The target is a PUB domain-containing protein from the grass family, Poaceae, and the binder is a helical miniprotein of 69 residues.

Target sequence: MQAERRRGLGLPRENTVASPPIVTLAKVKPIEPIVTSEQLRDCLRNLKKNHKDDNVRVKRAFQILLKIVANIVKNPEEEKFRRIRLNNPVFKDRVGNLQGGVEFLELCGFQKLRNNSYLVMPRGKVDVALLNAAGVQIASAMENPYFGLLSK

Starting binder: MLKKLIKEILEAAFSGDSPELYRLLWKFGIEKNSKLWEALFIAILFDDKEGIEKALTKIIEEKKKKKKQ

A model of the two together, with the target as the first chain:
Amino acid sequence: MQAERRRGLGLPRENTVASPPIVTLAKVKPIEPIVTSEQLRDCLRNLKKNHKDDNVRVKRAFQILLKIVANIVKNPEEEKFRRIRLNNPVFKDRVGNLQGGVEFLELCGFQKLRNNSYLVMPRGKVDVALLNAAGVQIASAMENPYFGLLSK
Amino acid sequence: MLKKLIKEILEAAFSGDSPELYRLLWKFGIEKNSKLWEALFIAILFDDKEGIEKALTKIIEEKKKKKKQ
Repeated sequence: MQAERRRGLGLPRENTVASPPIVTLAKVKPIEPIVTSEQLRDCLRNLKKNHKDDNVRVKRAFQILLKIVANIVKNPEEEKFRRIRLNNPVFKDRVGNLQGGVEFLELCGFQKLRNNSYLVMPRGKVDVALLNAAGVQIASAMENPYFGLLSK
Repeated sequence: MLKKLIKEILEAAFSGDSPELYRLLWKFGIEKNSKLWEALFIAILFDDKEGIEKALTKIIEEKKKKKKQ
């Protein structure tokens, strides 16, 4: 039995012997899990729900998240927009200290560095379609009082 | 005086001292609805030292023009 699915592709794995790997994952993403618009929406909904007593704080967080995502979409090759210092006072105060804020950026493709100093989206993680969907969900969360309620 | 304030704003932004940063920005008198405030905010968010200095310098120039009229 093949121990692991280490295929020399550097992938997480899944099993197996004869099956093609991507039939049910659907999209033509390389080999990483696909983040859906629903996951993005659920993260924003939980963030609003967990901070429902402070709408100003939530709106400020969403404004920062939107700025981050929009700048990457406008300039996907620009490394400075894909690198966020966790101790940055604007970021920390508006997003980093809010439950769910960093999680949303991780869904968009950001990764924490080992020393927890930065969130970095490597160039290979830039998915403009996903980032556009993220922007749509953030805008809806700020402007639609029924955000997330009609879908569930 | 203005160079010192810009230096203090840069130090607060890069040290992560949020209360000090916002206190300094308030003391500096930045209008929240101006285009230059937005540019400054984005520059701080992305650790853009040159952008911070440029935005602060332009704000100072606008304040001088308003007072000299």

The site spans a target helix bearing I64, K67, I68 and N71, a helical turn with K80 and F81, a strand from R83 to R85, a loop with N87 and N88, and a helix running from P89 to R94. Every structure and change in binding described here is a computed prediction, with no measurement behind it.

Each step edits the parent, meaning the best design so far. Binder residues named below are numbered 50 or lower, and target residues 60 or higher.

What does A12I do? A12, in the binder's first helix, only grazes target P89.

Prediction: The edit is predicted to stabilize the complex and is carried forward. Isoleucine also just grazes P89, while neighboring A13 now rests against it. The helix may sit better, but the contacts give no clear explanation.

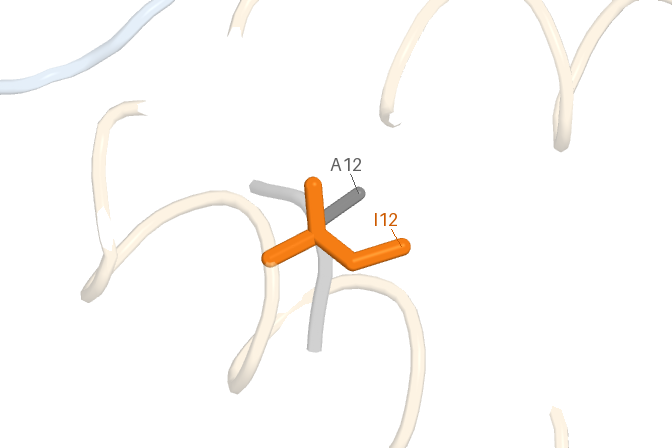
A12I, with no target residue near enough to draw; in the close-ups the old side chain is gray, the new one orange and target residues blue. These views use one predicted model apiece and draw its polar contacts as dashes; a bond that most other predictions lack is treated as absent in the text.

How do F14W and G16A fare together? F14 lightly brushes target R85 and N87, and the backbone of G16, in a loop, hydrogen-bonds to target K92.

Prediction: Computed binding goes down. W14 lies against R85 and A16 against N87, but the backbone bonds from position 16 to K92 and from S15 to N87 disappear. The loop may need glycine's flexibility, though either edit could be responsible.

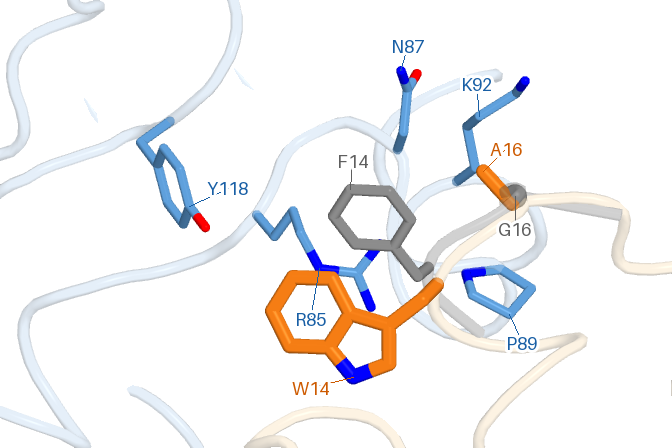
G16A and F14W, with target R85, N87, P89, K92 and Y118.

What follows from A13S with F41L? A13 touches target P89 and bonds to R85 through its backbone. F41, in the third helix, leans on target V90.

Prediction: The pair outperforms the parent in silico, and both edits are kept. S13 retains alanine's contacts and adds hydrogen bonds to R85 and N88, while L41 still meets V90. A small hydroxyl plausibly suits this polar edge, but its share of the gain is not isolated.

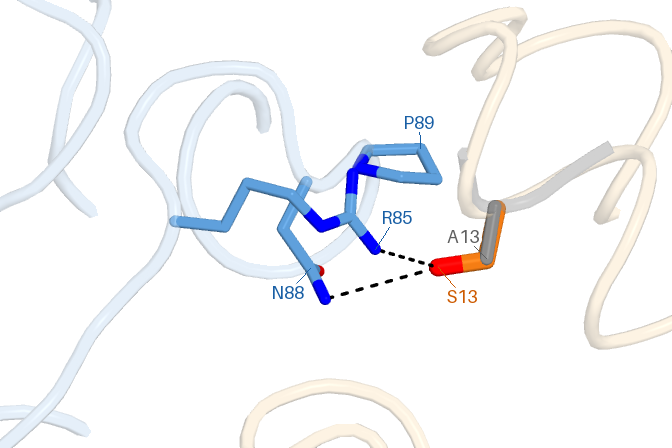
A13S, with target R85, N88 and P89.

How does I12M compare? In this parent, I12 has no consistent contact with the target.

Prediction: Predicted binding is reduced. Methionine finds no steady partner either, and the G16 bond to target K92 is lost. Any effect is probably indirect, perhaps through packing within the binder.

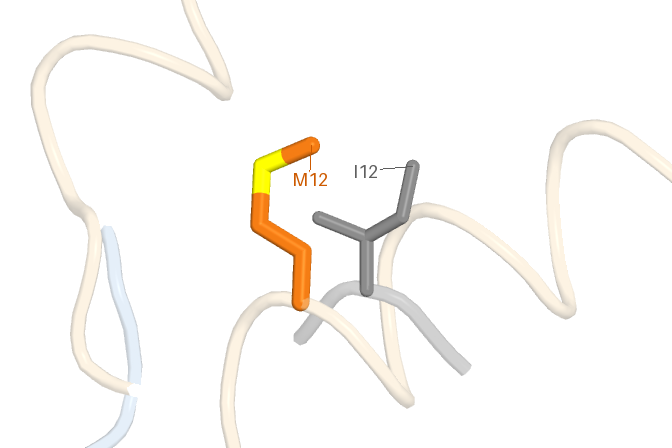
I12M, with no target residue close enough to be shown.

What happens with I44A? I44, in the third helix, covers target V90 and makes a backbone hydrogen bond to N88.

Prediction: This edit is predicted to destabilize the complex. The backbone bond survives, but position 44 no longer reaches V90, the binder shifts, and S13 loses its bonds to R85. Isoleucine's nonpolar bulk probably helps seat the helix.

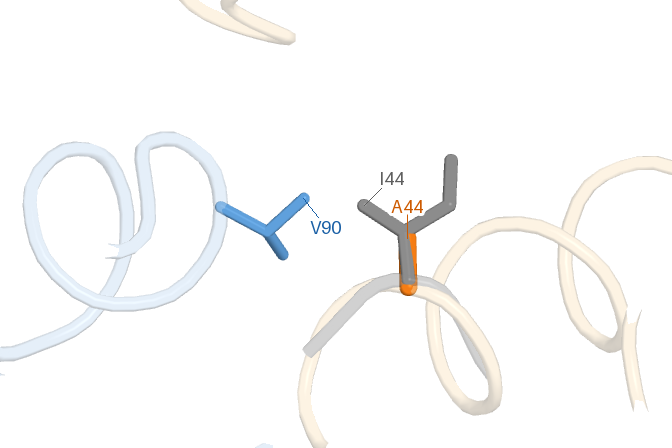
I44A, with target V90.

What is the effect of F46R? F46, at the end of the third helix, nestles against target I68 and F81.

Prediction: Computed binding drops sharply, and the binder can no longer be placed reliably. A likely reason is that arginine brings a positive charge to a nonpolar patch already bordered by target K67, K80 and R83.

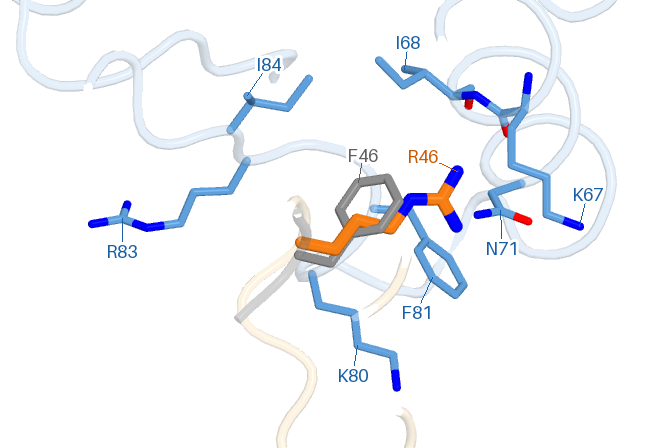
F46R laid onto the parent's pose, with target K67, I68, N71, K80, F81, R83 and I84.

What about L45N? The L45 side chain sits against target V90 and F91, and its backbone bonds to N88.

Prediction: The variant underperforms badly in silico, with no trustworthy bound arrangement. Asparagine is close to leucine in shape, so the likely problem is the cost of burying its polar amide against nonpolar side chains.

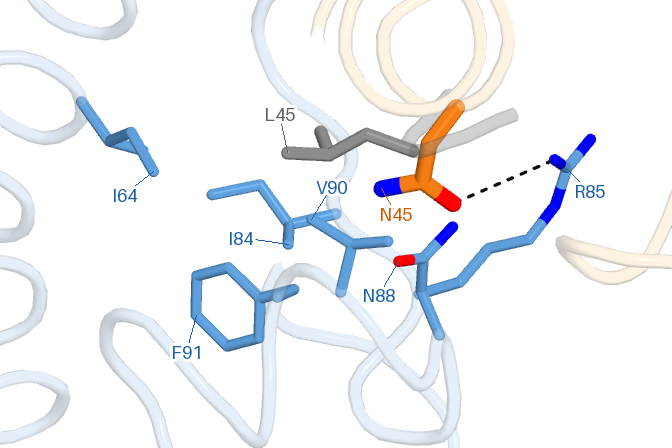
L45N, with target I64, I84, R85, N88, V90 and F91.

How does the binder respond to F14D with I44N? F14 now lies along target R85, while I44 contacts V90 and bonds to N88 through its backbone.

Prediction: The pair is predicted to impair binding. D14 only skims R85 and N87, forming no salt bridge. N44 still touches V90 and adds a hydrogen bond to N88, but L45 loses its own backbone bond there. The new polar groups apparently fail to make up for the lost nonpolar surface.

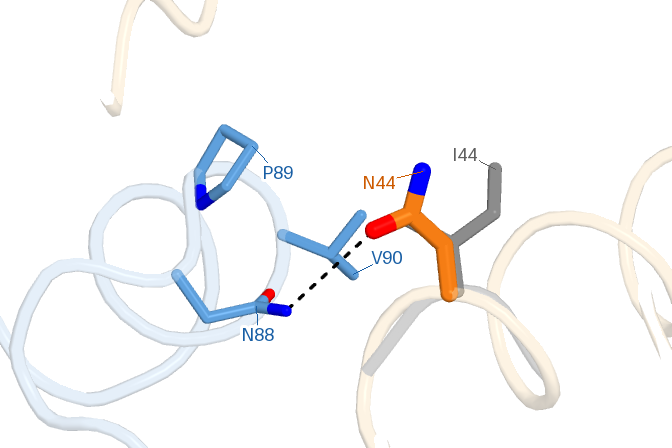
I44N, with target N88, P89 and V90.

What do L21Y and F46Y do together? L21, in the second helix, touches target P89, and F46 meets I68 and F81.

Prediction: Predicted binding is greatly reduced. Y21 reaches both P89 and V90. Y46 keeps F81 and hydrogen-bonds to N71 but gives up I68, and the salt bridges from E38 to target R94 and from D48 to target K80 vanish. The hydroxyl may pull the ring out of place, although L21Y could also contribute.

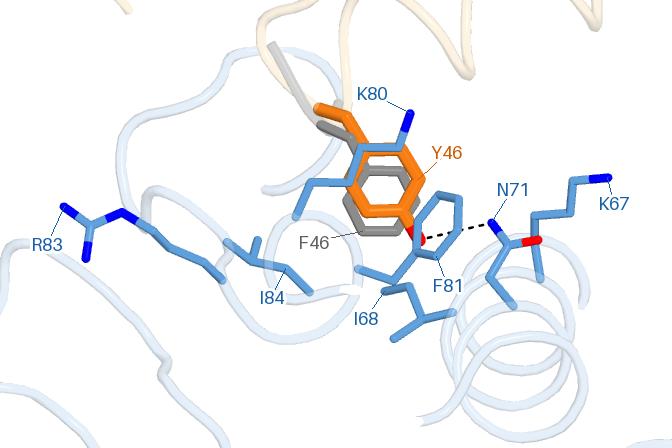
F46Y, with target K67, I68, N71, K80, F81, R83 and I84.

What comes of S18L with D47S? S18, in the second helix, touches target P89 and hydrogen-bonds to its backbone. D47, in the loop after the third helix, forms a salt bridge with R85 and a hydrogen bond with N88.

Prediction: Predicted binding is essentially unchanged, so the parent stays. L18 spreads over P89 and D93, while S47 loses the salt bridge and hardly reaches N88. A gain in packing may be cancelling a polar loss.

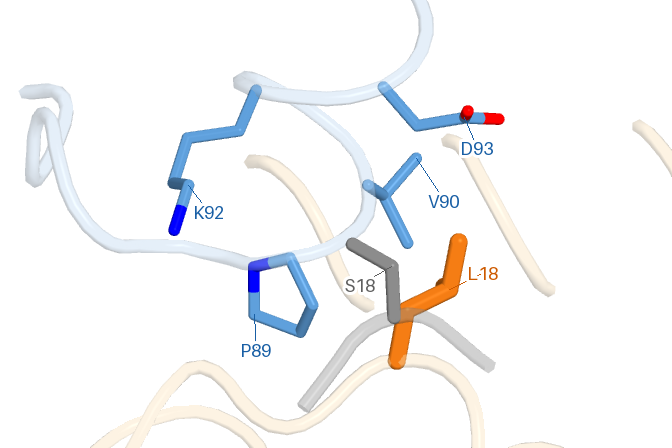
S18L, with target P89, V90, K92 and D93.

Where does F14Y lead? The F14 ring rests along target R85.

Prediction: Computed binding holds about level, and the edit is not kept. Tyrosine makes the same contact, which suggests that the ring does the work and the hydroxyl adds little.

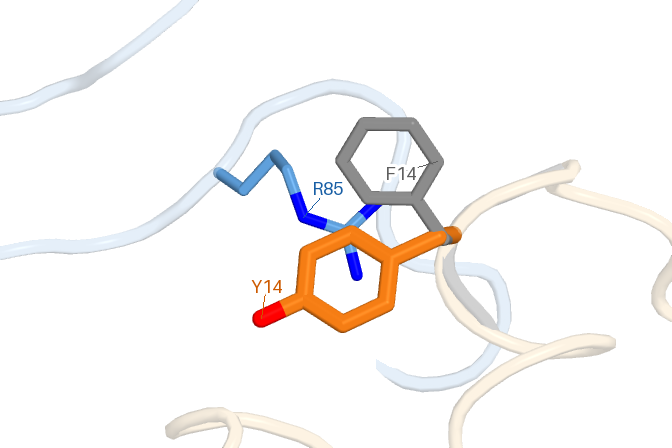
F14Y, with target R85.

What does D47S do alone? D47 pairs with the charge of target R85 and hydrogen-bonds to N88.

Prediction: It is predicted to impair binding. The short, neutral serine keeps only a faint contact with N88, and a hydrogen bond from S13 to R85 goes too. The carboxylate appears to support this polar network, and S18L probably compensated for its loss in the earlier pair.

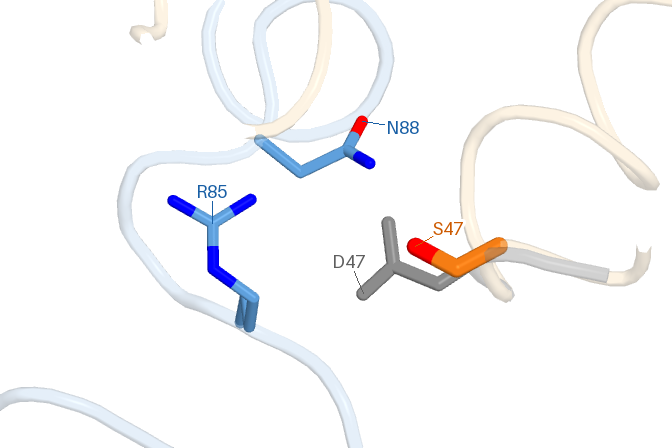
D47S, with target R85 and N88.

How does I44Q fare with F46L? I44 meets target V90 and N88, and F46 spans I68 and F81.

Prediction: The pair is predicted to destabilize the complex severely. Q44 keeps isoleucine's contacts, but L46 holds only F81, the binder moves, and S13 comes away from R85 and P89. Leucine may be too small to span the patch, though the polar glutamine could share the blame.

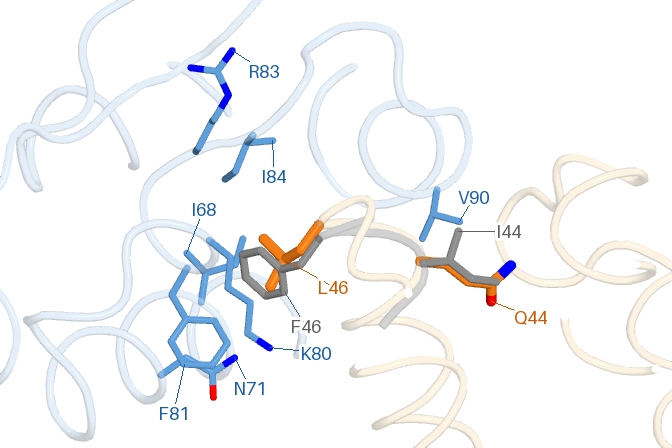
F46L and I44Q, with target I68, N71, K80, F81, R83, I84 and V90.

What happens with L45Y? L45 fits against target V90 and F91, with its backbone bonded to N88.

Prediction: Computed binding falls steeply, and no dependable pose emerges. Tyrosine's long, rigid side chain is probably more than this pocket can hold.

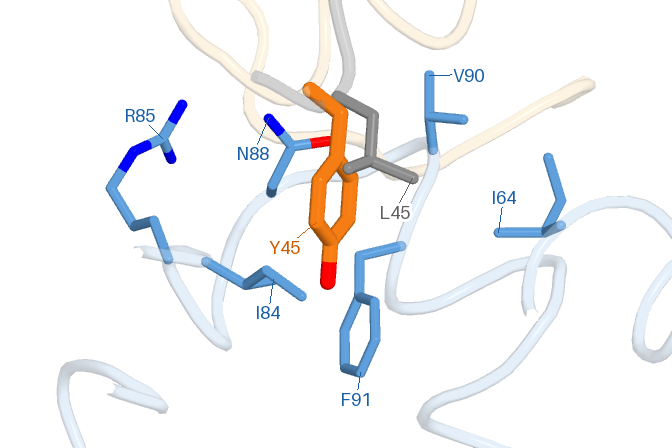
L45Y laid onto the parent's pose, with target I64, I84, R85, N88, V90 and F91.

What is the result of S13P with S18F? S13 hydrogen-bonds to target R85 and N88, S18 bonds to the backbone of P89, and both touch P89.

Prediction: The variant underperforms in silico. F18 covers P89, V90 and D93, but P13 keeps only the backbone bond to R85, and Y22 loses a hydrogen bond to target D93. Proline lacks the hydroxyl and may strain the helix, although the two edits cannot be separated.

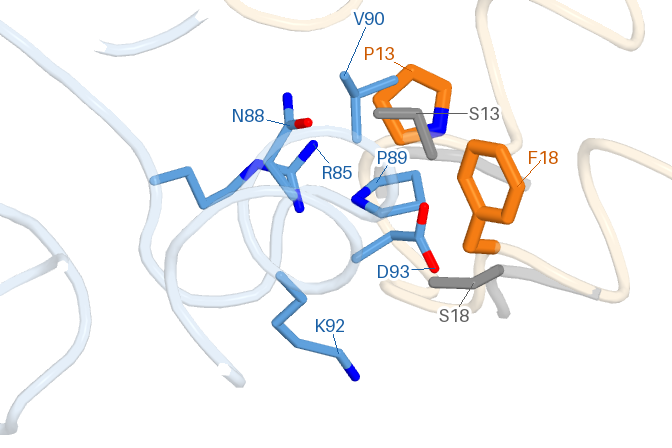
S13P and S18F, with target R85, N88, P89, V90, K92 and D93.

How do F14H and L45T compare with the parent? F14 lies against target R85, and L45 contacts V90, F91 and N88.

Prediction: Predicted binding stays about the same, and neither edit is adopted. H14 preserves the contact with R85. T45 loses V90 but keeps F91 and the backbone bond to N88. Threonine's compact, branched shape and methyl group may explain why it is tolerated where asparagine is not.

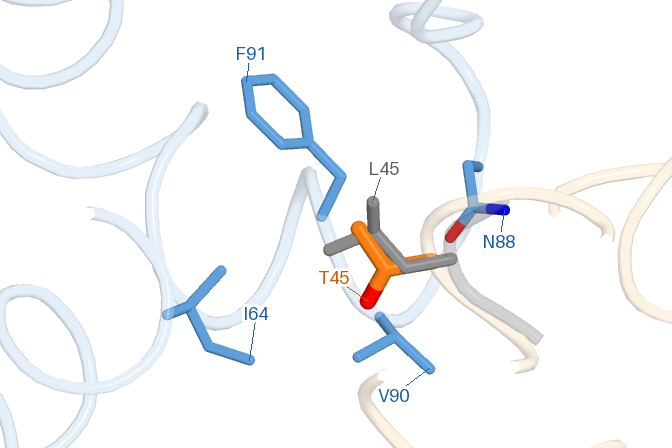
L45T, with target I64, N88, V90 and F91.

What do E38D and L45Q bring? E38, in the third helix, forms a salt bridge with target R94, while L45 sits by V90 and F91.

Prediction: Computed binding goes far down, and the binder adopts a different pose. D38 now pairs with K80, while Q45 lies against K67 and I68 and hydrogen-bonds to N71. An amide unsuited to the pocket and an acid too short for R94 could each favor the move.

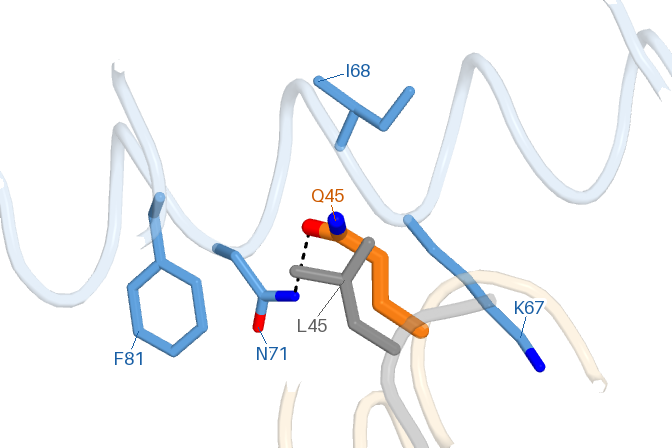
L45Q, with the parent laid onto the variant's pose beside target K67, I68, N71 and F81.

What does S18L do alongside L45I? S18 touches and hydrogen-bonds to target P89, and L45 meets V90, F91 and N88.

Prediction: The pair is predicted to improve binding and becomes the parent. L18 trades the hydrogen bond for broad contact with P89, V90 and D93. I45 keeps leucine's partners and adds I64, and F46 now reaches I84. Fuller nonpolar packing probably outweighs the loss of S13 and L21 contacts with P89 and of the G16 bond to K92, though neither edit is tested alone.

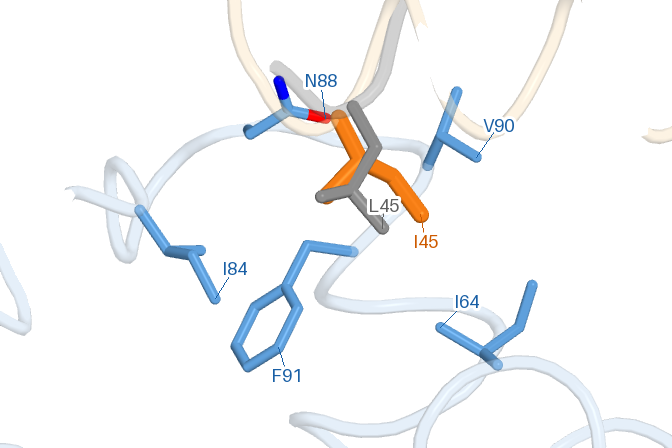
L45I, with target I64, I84, N88, V90 and F91.

This last design is the best overall. It carries A12I, A13S, S18L, F41L and L45I, has a confidently modelled interface, and is predicted to bind far better than the starting binder.

Final binder: MLKKLIKEILEISFSGDLPELYRLLWKFGIEKNSKLWEALLIAIIFDDKEGIEKALTKIIEEKKKKKKQ

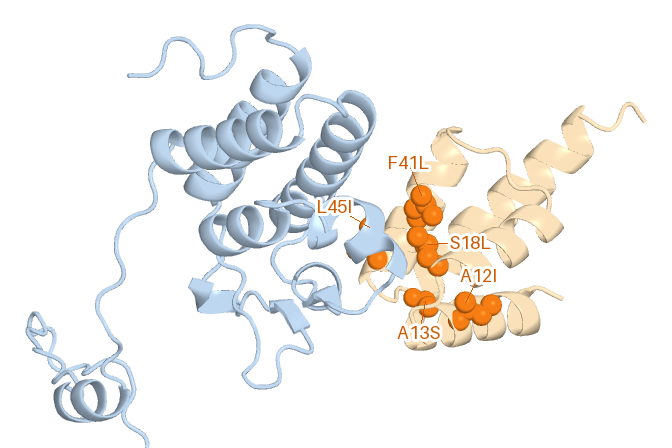
The final complex, with the target pale blue, the binder pale orange and side chains that differ from the start as orange spheres.

For this target, the predictions favor a closely fitted nonpolar core at the end of the binder's third helix. Position 45 does best with a medium-sized aliphatic side chain against target I64, V90 and F91: isoleucine or leucine, with threonine apparently tolerated. Position 46 favors phenylalanine against I68, F81 and I84, and position 44 favors isoleucine, with its backbone bonded to N88. Leucines at 18 and 41 extend the cover over V90.

Around that core, the best modelled design meets target R85 with aspartate at 47, serine at 13 and an aromatic ring at 14. Binder E38 pairs with target R94, and D48 and E50 with target K80. Isoleucine is favored at 12, for reasons the contacts leave unclear.

The predictions argue against amides or tyrosine at 45, arginine at 46, alanine at 44 and removing the charge at 47. Amides at 44, tyrosine or leucine at 46, proline at 13 and alanine at 16 also call for caution, though each appears only alongside another edit. An added hydrogen bond is a poor trade in these models when it comes with a disturbed core.